The target is an anti-sigma factor antagonist from an unclassified Acidobacteriota bacterium, and the sequence used may be just one domain of the protein. Its site is a mostly helical surface with adjoining loops, which an 82-residue minibinder faced with its first and third helices.

Target sequence: MKIDVRVRGGVQILDVEGKITIGRGDVALREAVQQQLAGGATRLLINLKDVSTIDSSGVGELVSAYTTVTNRGGKLKLVNLPPKVNDILQITQLITVFETFNDEEEAIGSF

Starting binder sequence: SEEEELDRLFIEFVGLMRDRIERRPERDKEEVFREIMEELRRRNPDVSDENFRRHRGFLRRFFDDLFEVLRRIFLAERRRNQ

The predicted pose of the binder on its target:
Amino acid sequence: MKIDVRVRGGVQILDVEGKITIGRGDVALREAVQQQLAGGATRLLINLKDVSTIDSSGVGELVSAYTTVTNRGGKLKLVNLPPKVNDILQITQLITVFETFNDEEEAIGSF
Amino acid sequence: SEEEELDRLFIEFVGLMRDRIERRPERDKEEVFREIMEELRRRNPDVSDENFRRHRGFLRRFFDDLFEVLRRIFLAERRRNQ
Repeated sequence: MKIDVRVRGGVQILDVEGKITIGRGDVALREAVQQQLAGGATRLLINLKDVSTIDSSGVGELVSAYTTVTNRGGKLKLVNLPPKVNDILQITQLITVFETFNDEEEAIGSF
Repeated sequence: SEEEELDRLFIEFVGLMRDRIERRPERDKEEVFREIMEELRRRNPDVSDENFRRHRGFLRRFFDDLFEVLRRIFLAERRRNQ
């Protein structure tokens, strides 16, 4: 999993690429979120456009990121959910946890 | 595969968790986890004891994060429906 950070309009955009899965030492999303919060960010947007797959562990990482940001008083939102990511959030009924968007500019404007 | 097994258990786990929390959000967190794992064991006798123990550890982490999220969602829903 590779994560690049962009900043637009006061929003930290995390571009996630590859597989969102838990492996030995794979805490990349959680660490990236915590790093942004430690830097003072309060508005985080996770861009999932280039995520190839997600499993139950990846859903857990998204929930953990959401919880971490929310507990710090921030807001975390998702954009460009691939069908597989959207499907697993729907079947688990966890889609209601997140604000989701299909357009980056719209997501940025929503903060 | 073990990954597919965990995915199946995870989906079932979240369903059980949502049901328990929605019905009685005031219940003790540890009691809820224990009850869900007992039910999950009963529903999945074909999963080996070794794999089930491994999966339990993994599911515990999600439970710790997800429990309070779901509790807040269901409490907010109750307030809107009053």

All structures and outcomes here were computed rather than measured, so every statement about binding is a prediction.

In the starting model, the binder's first helix placed Asp7, Phe10, Ile11, Val14 and Arg18 along the target's Ser56, Val59 and the stretch from Ile91 to Leu94. Its third helix set Phe58, Phe62, Asp65, Leu66, Val69 and Ile73 across a surface that included the target's Ser57, Gly60, Val63, Ser64 and Val97. Each variant was built from the best design so far, called the parent, and compared with it. Replacements always refer to binder residues.

The first variant, Ile73→Arg in the third helix, ranked higher than the starting design. Isoleucine had rested against the target's Val97, whereas arginine formed a hydrogen bond with the target's Thr96. Its long, flexible side chain ends in a group rich in hydrogen-bond donors, which plausibly suited that hydroxyl-bearing neighbor. Elsewhere, the binder's Asp7 gained a salt bridge to the target's Lys84, which may also have helped. This variant became the parent.

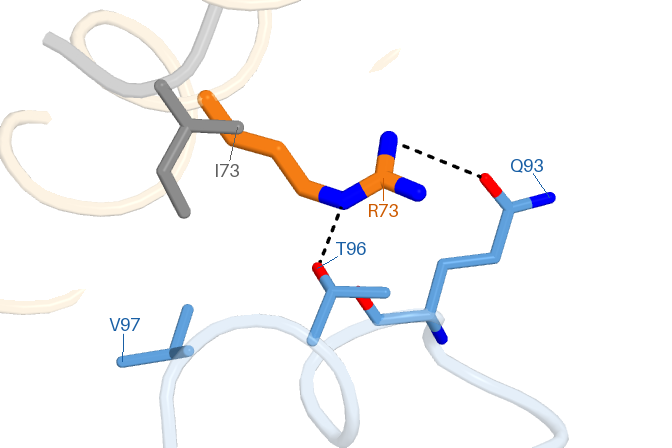
The Ile73→Arg replacement, with the old side chain in gray, the new one in orange and the target's Gln93, Thr96 and Val97 in blue. Only one of the repeated predictions is pictured each time, with dashes for its possible hydrogen bonds; the text follows the consensus of the predictions, so the two can differ.

Glu3→Gln, near the start of the first helix, left the ranking essentially unchanged. Glutamate had only grazed the target's Thr21 and Asp55, while neutral glutamine lay against Asp55 and hydrogen-bonded to both it and Ser56. An amide can donate a hydrogen bond to an aspartate that a glutamate would repel. However, the binder's Asp7 lost its salt bridge, and gains and losses may have cancelled. The parent kept Glu3.

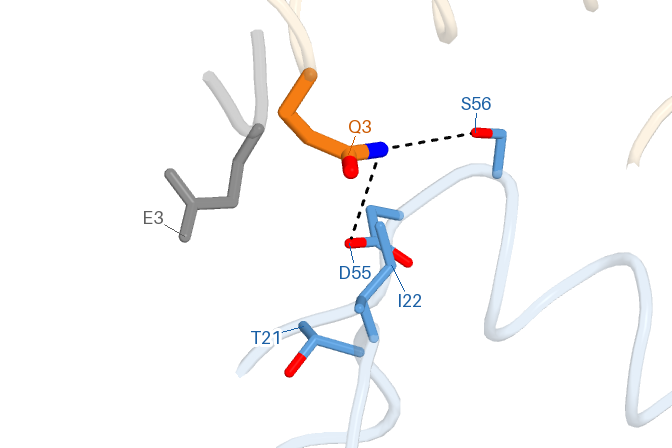
Glu3→Gln beside the target's Thr21, Ile22, Asp55 and Ser56.

Leu6→Ala was predicted to weaken binding. In the first helix, leucine had leaned on the target's Ile22, but alanine's lone methyl group only brushed Ser56. The binder also shifted on the target, and its Asp7 salt bridge disappeared. Losing a nonpolar contact is a plausible cause, though the movement makes a purely local explanation uncertain. The replacement was dropped.

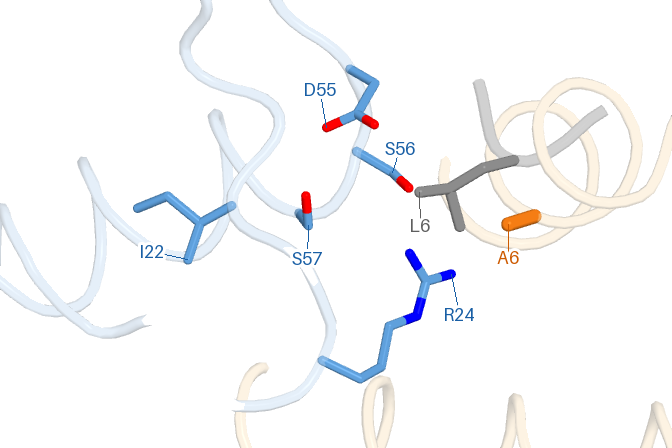
Leu6→Ala with the target's Ile22, Arg24, Asp55, Ser56 and Ser57.

A much lower ranking followed Asp65→Arg in the third helix. Aspartate had fitted against the target's Ser64 and Thr67 and hydrogen-bonded to both. Arginine kept the bond to Ser64 and added a salt bridge to the target's Glu61, but it lost Thr67 and brought its positive charge close to the target's Arg30. The binder moved as well. Repulsion and extra length probably outweighed the salt bridge, a reminder to inspect all the charges around a new pairing. Asp65 stayed.

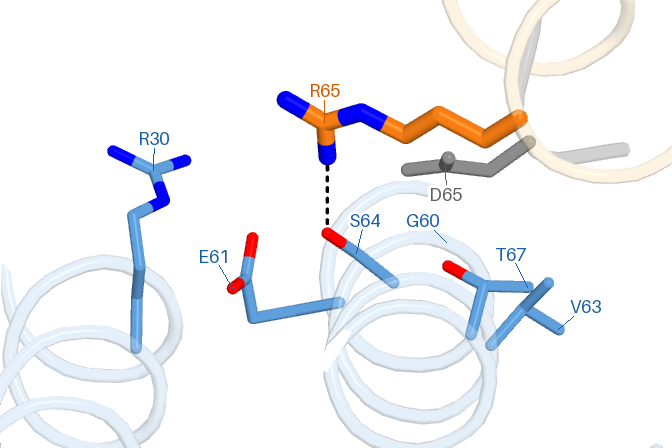
Asp65→Arg among the target's Arg30, Glu61, Ser64 and Thr67.

With Arg18→Tyr in the first helix, the design ranked about level with the parent. Arginine had lain along the target's Gln93 and hydrogen-bonded to it. Tyrosine also lay there, bonding to the Gln93 backbone and to Thr96. The binder settled into a different position, in which its Phe62 reached the target's Val63 and Leu94 but its Leu6 left Ile22. One set of polar contacts had apparently been exchanged for another of similar worth, and the variant was not kept.

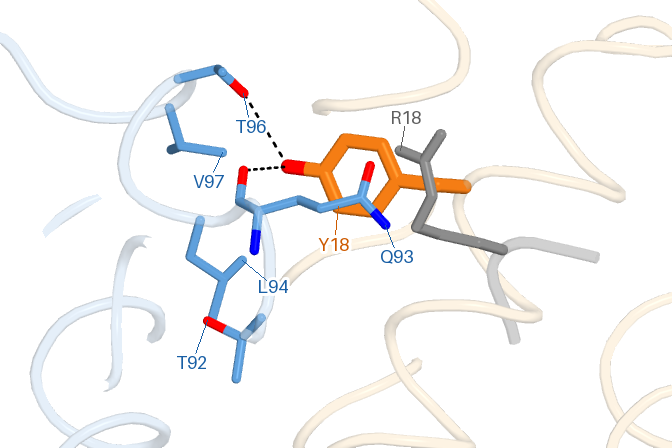
Arg18→Tyr next to the target's Thr92, Gln93, Leu94, Thr96 and Val97.

Made together, Phe10→Met and Phe62→His were predicted to destabilize the complex. In the first helix, Phe10 had spanned the target's Ser56, Val59, Ile88 and Thr92, of which methionine retained only Ser56. In the third, histidine sat against the target's Gly60 and Glu61 just as Phe62 had, although with a smaller, more polar ring. The reduced coverage at position 10 was the more visible loss, but neither replacement was tested alone. Both phenylalanines were retained.

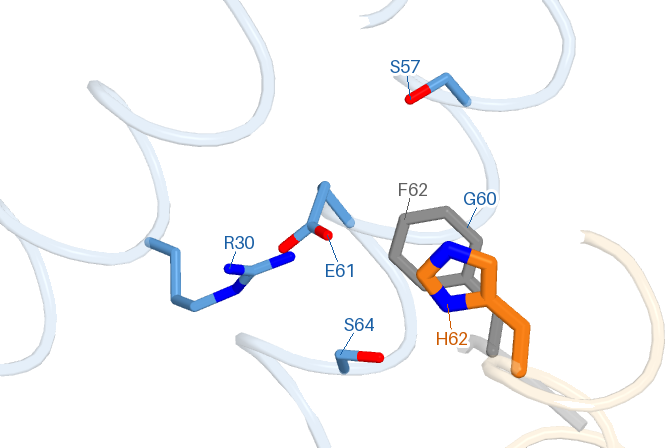
Phe62→His near the target's Ser57, Gly60, Glu61 and Ser64.

The pair Phe62→Glu and Leu66→His ranked far lower than the parent. These neighbors on the third helix had covered the target's Gly60 and Glu61, and its Val63 and Leu94, respectively. The variant could not be placed reliably on the target, so its contacts are unknown. On chemical grounds, an acid near Glu61 and a polar ring over nonpolar side chains would both be unfavorable, but their shares of the loss cannot be separated. Neither was carried forward.

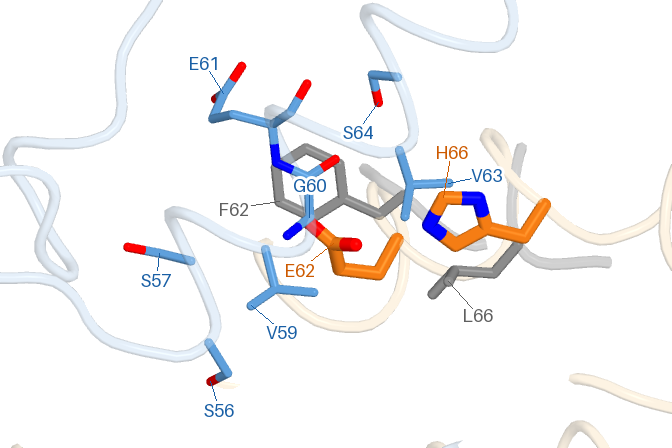
Phe62→Glu and Leu66→His laid onto the parent's pose, with the target's Val59, Gly60, Glu61, Val63 and Ser64.

Val69→Ala was predicted to weaken binding substantially. From the third helix, valine had touched the target's Val97, whereas alanine made no consistent contact with the target. The binder's nearby Asp65 also stopped resting against Thr67. Alanine is favorable in helices, but here it was probably too short to fill the space between the proteins. The parent kept its valine.

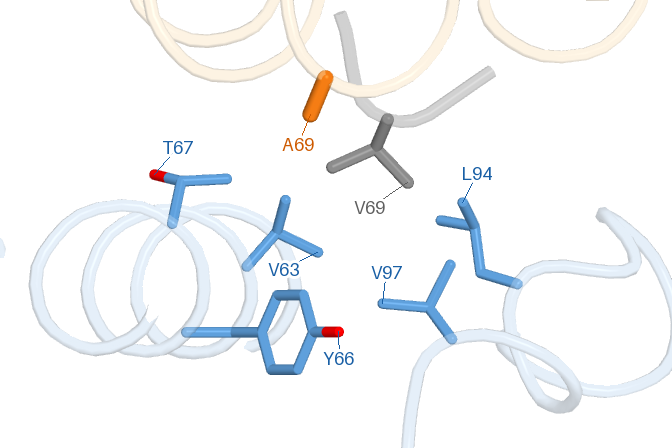
Val69→Ala facing the target's Val63, Tyr66, Thr67, Leu94 and Val97.

Arg73→Lys lowered the ranking. Arginine's hydrogen bond to the target's Thr96 gave way to a glancing contact, and the binder's Asp7 again lost its salt bridge. Because both side chains are positive, charge alone seems not to explain arginine's advantage. Its longer reach and broad, flat tip may have made a bond that neither lysine nor the original isoleucine supplied. Arg73 remained.

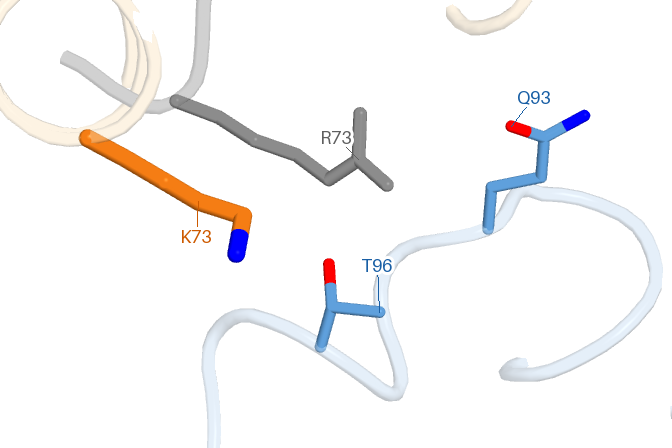
Arg73→Lys beside the target's Gln93 and Thr96.

Combining Arg18→Glu with Val69→Leu made no clear difference to predicted binding. Glutamate gave up arginine's hydrogen bond to the target's Gln93 and merely skimmed Thr92 and Gln93. Leucine kept valine's contact with the target's Val97 and extended to Tyr66. A loss at one position may have offset a gain at the other, or both may have mattered little. The parent was unchanged.

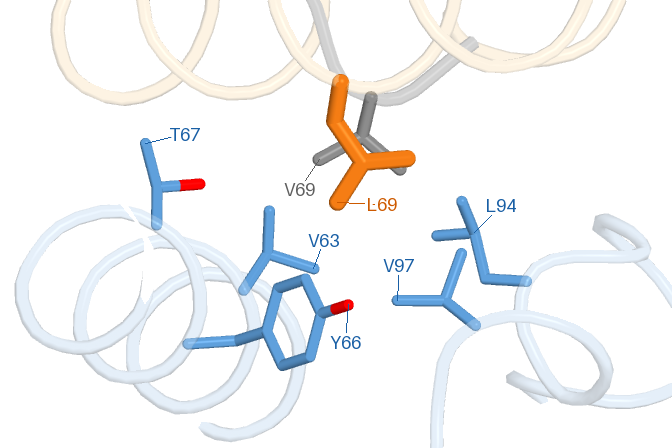
Val69→Leu with the target's Val63, Tyr66, Thr67, Leu94 and Val97.

Glu3→Phe ranked below the parent. Where glutamate had hardly met the target, the ring pressed against its Asp55. This removed a negative charge, as glutamine had, but offered the aspartate no hydrogen bond. Covering a charged group with a nonpolar ring can cost it contact with water, which may explain the result. The replacement was discarded.

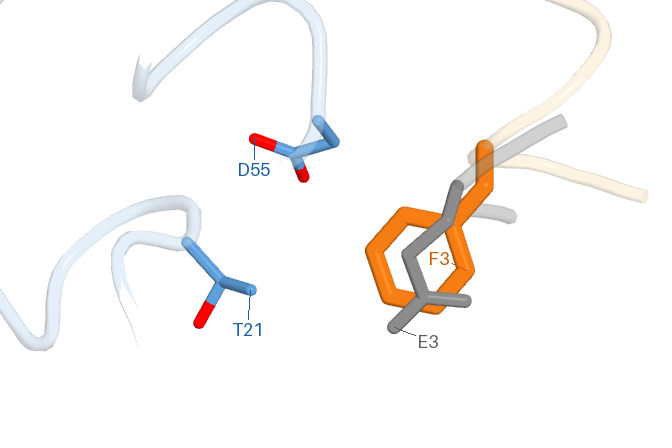
Glu3→Phe near the target's Thr21 and Asp55.

Arg18→Phe was predicted to strengthen binding greatly. The hydrogen bond to the target's Gln93 vanished, but the ring lay against both Gln93 and Leu94. The binder shifted, bringing its Phe58 onto the target's Ser56 and its Phe62 onto Val63 and Leu94, while giving up the Ile22 contact and the Lys84 salt bridge. Tyrosine had produced similar changes elsewhere without a gain, so the ring's own contact with Leu94 is the likelier explanation. Tyrosine's hydroxyl may have held its ring toward polar partners instead. This variant became the new parent.

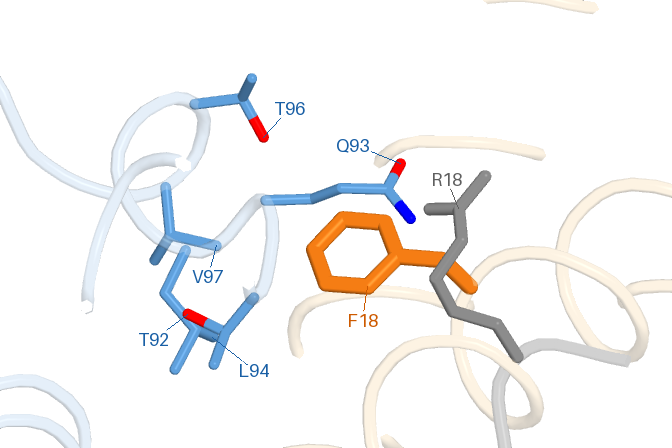
Arg18→Phe alongside the target's Thr92, Gln93, Leu94, Thr96 and Val97.

Against this parent, Phe18→His ranked far lower. Histidine stayed against the target's Gln93 and hydrogen-bonded to its backbone, but it no longer reached Leu94. As with tyrosine, an aromatic ring with a polar contact did not match phenylalanine, suggesting that nonpolar coverage was worth more here than a hydrogen bond. Phe18 was kept.

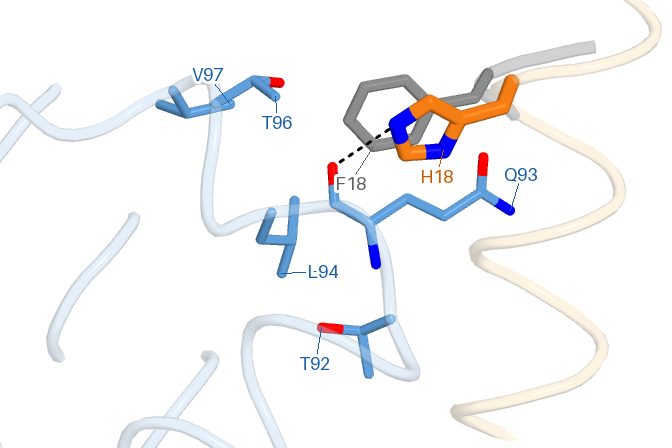
Phe18→His with the target's Thr92, Gln93, Leu94, Thr96 and Val97.

Phe18→Leu was predicted to destabilize the complex markedly. Leucine touched the target's Gln93 but missed Leu94, and the binder's Leu66 lost its contact with Leu94 too. Being nonpolar was evidently not enough, and phenylalanine's length and flat shape probably mattered as well. Of all the residues tried at position 18, only phenylalanine engaged Leu94, and it stayed in the parent.

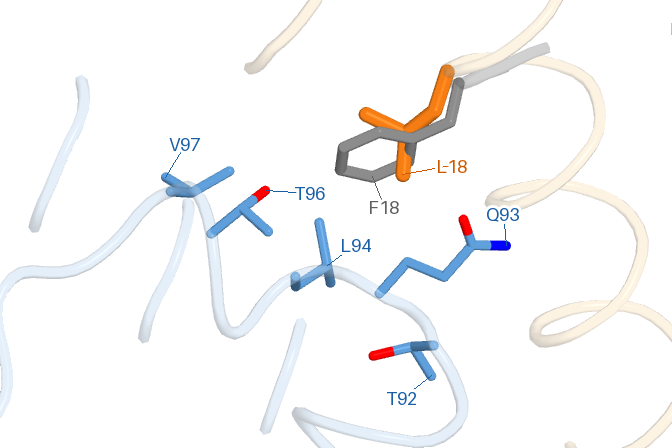
Phe18→Leu beside the target's Thr92, Gln93, Leu94, Thr96 and Val97.

Glu3→Gln together with Gly15→Arg, both in the first helix, ranked higher. Glu3 had no stable contact in this parent, and glutamine again hydrogen-bonded to the target's Asp55 and Ser56. Gly15 had scarcely met the target's Gln93, whereas arginine reached the backbone of Ile91 with a hydrogen bond. Replacing glycine also tends to steady a helix. Glutamine alone had made no difference earlier, which points toward arginine, but that was in a different parent, so the credit belongs to the pair. Both were carried forward.

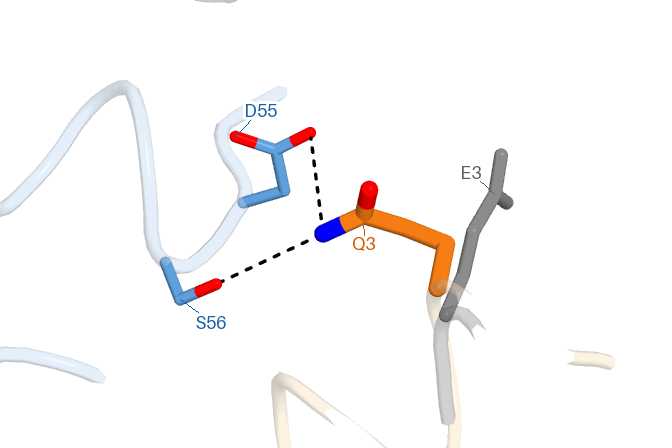
Glu3→Gln next to the target's Asp55 and Ser56.

Leu6→Val with Leu70→Phe was predicted to weaken binding sharply. Valine in the first helix only brushed the target's Ser56, as leucine did in this parent. In the third helix, phenylalanine turned a faint contact with the target's Val97 into fuller contact with Leu94 and Val97. Meanwhile, the binder's Phe18 lost Leu94, and its Gln3 lost the bond to Ser56. The new ring may have crowded Phe18, and valine is less favorable in helices than leucine, but the effects were not separated. Neither replacement was kept.

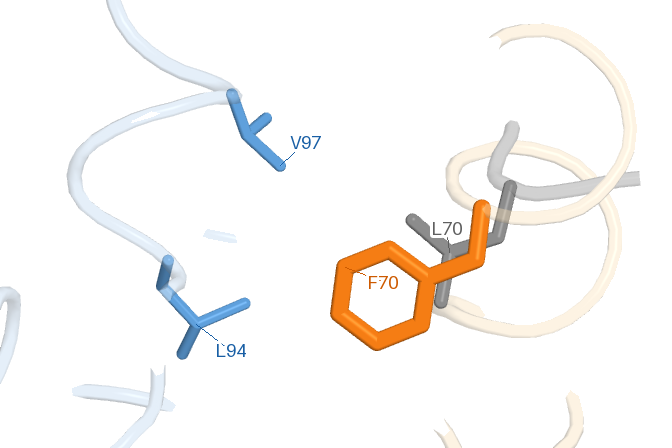
Leu70→Phe against the target's Leu94 and Val97.

The best design overall therefore carried Glu3→Gln, Gly15→Arg, Arg18→Phe and Ile73→Arg. It ranked far higher than the starting design, and its interface was modelled with confidence.

Final binder sequence: SEQEELDRLFIEFVRLMFDRIERRPERDKEEVFREIMEELRRRNPDVSDENFRRHRGFLRRFFDDLFEVLRRRFLAERRRNQ

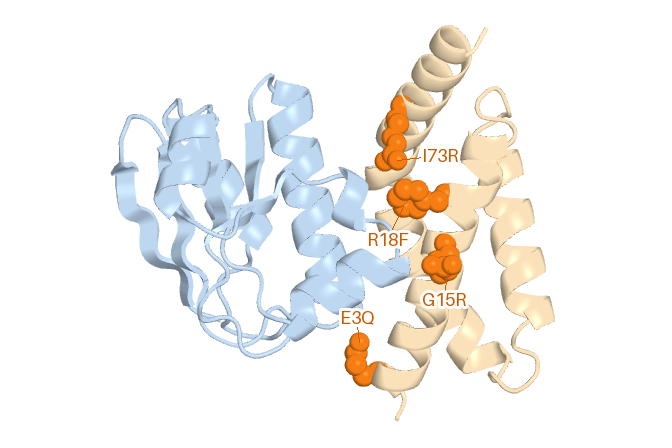
The whole final complex, with the target in pale blue, the binder in pale orange and the side chains that differ from the start as orange spheres.

For this target, the predictions favor a nonpolar center bordered by well-placed hydrogen bonds. The center is the target's Leu94 and neighboring Val63, covered by the binder's Val14, Phe18, Phe62 and Leu66, with phenylalanine strongly preferred at position 18. Phe10 over the target's Ser56 and Val59, Ile11 against Ile91 and Thr92, and Phe58 against Ser56 and Ser57 extend this surface. Binder position 69 appears to need a nonpolar side chain larger than alanine, and leucine is the safer choice at position 6.

Around the border, the models favor Arg73 reaching the target's Thr96 and a short, acidic Asp65 by Ser64 and Thr67. Asp7 bonds to the target's Ser56, and Gln3 and Arg15 are favored as a pair, meeting Asp55, Ser56 and the Ile91 backbone. The predictions argue against a positive charge near the target's Arg30 and a nonpolar ring on its Asp55. Less certainly, since these changes came in pairs, they also discourage polar residues at binder positions 62 and 66, a slimmer side chain at position 10, and added bulk at position 70 that could draw Phe18 away from the target's Leu94.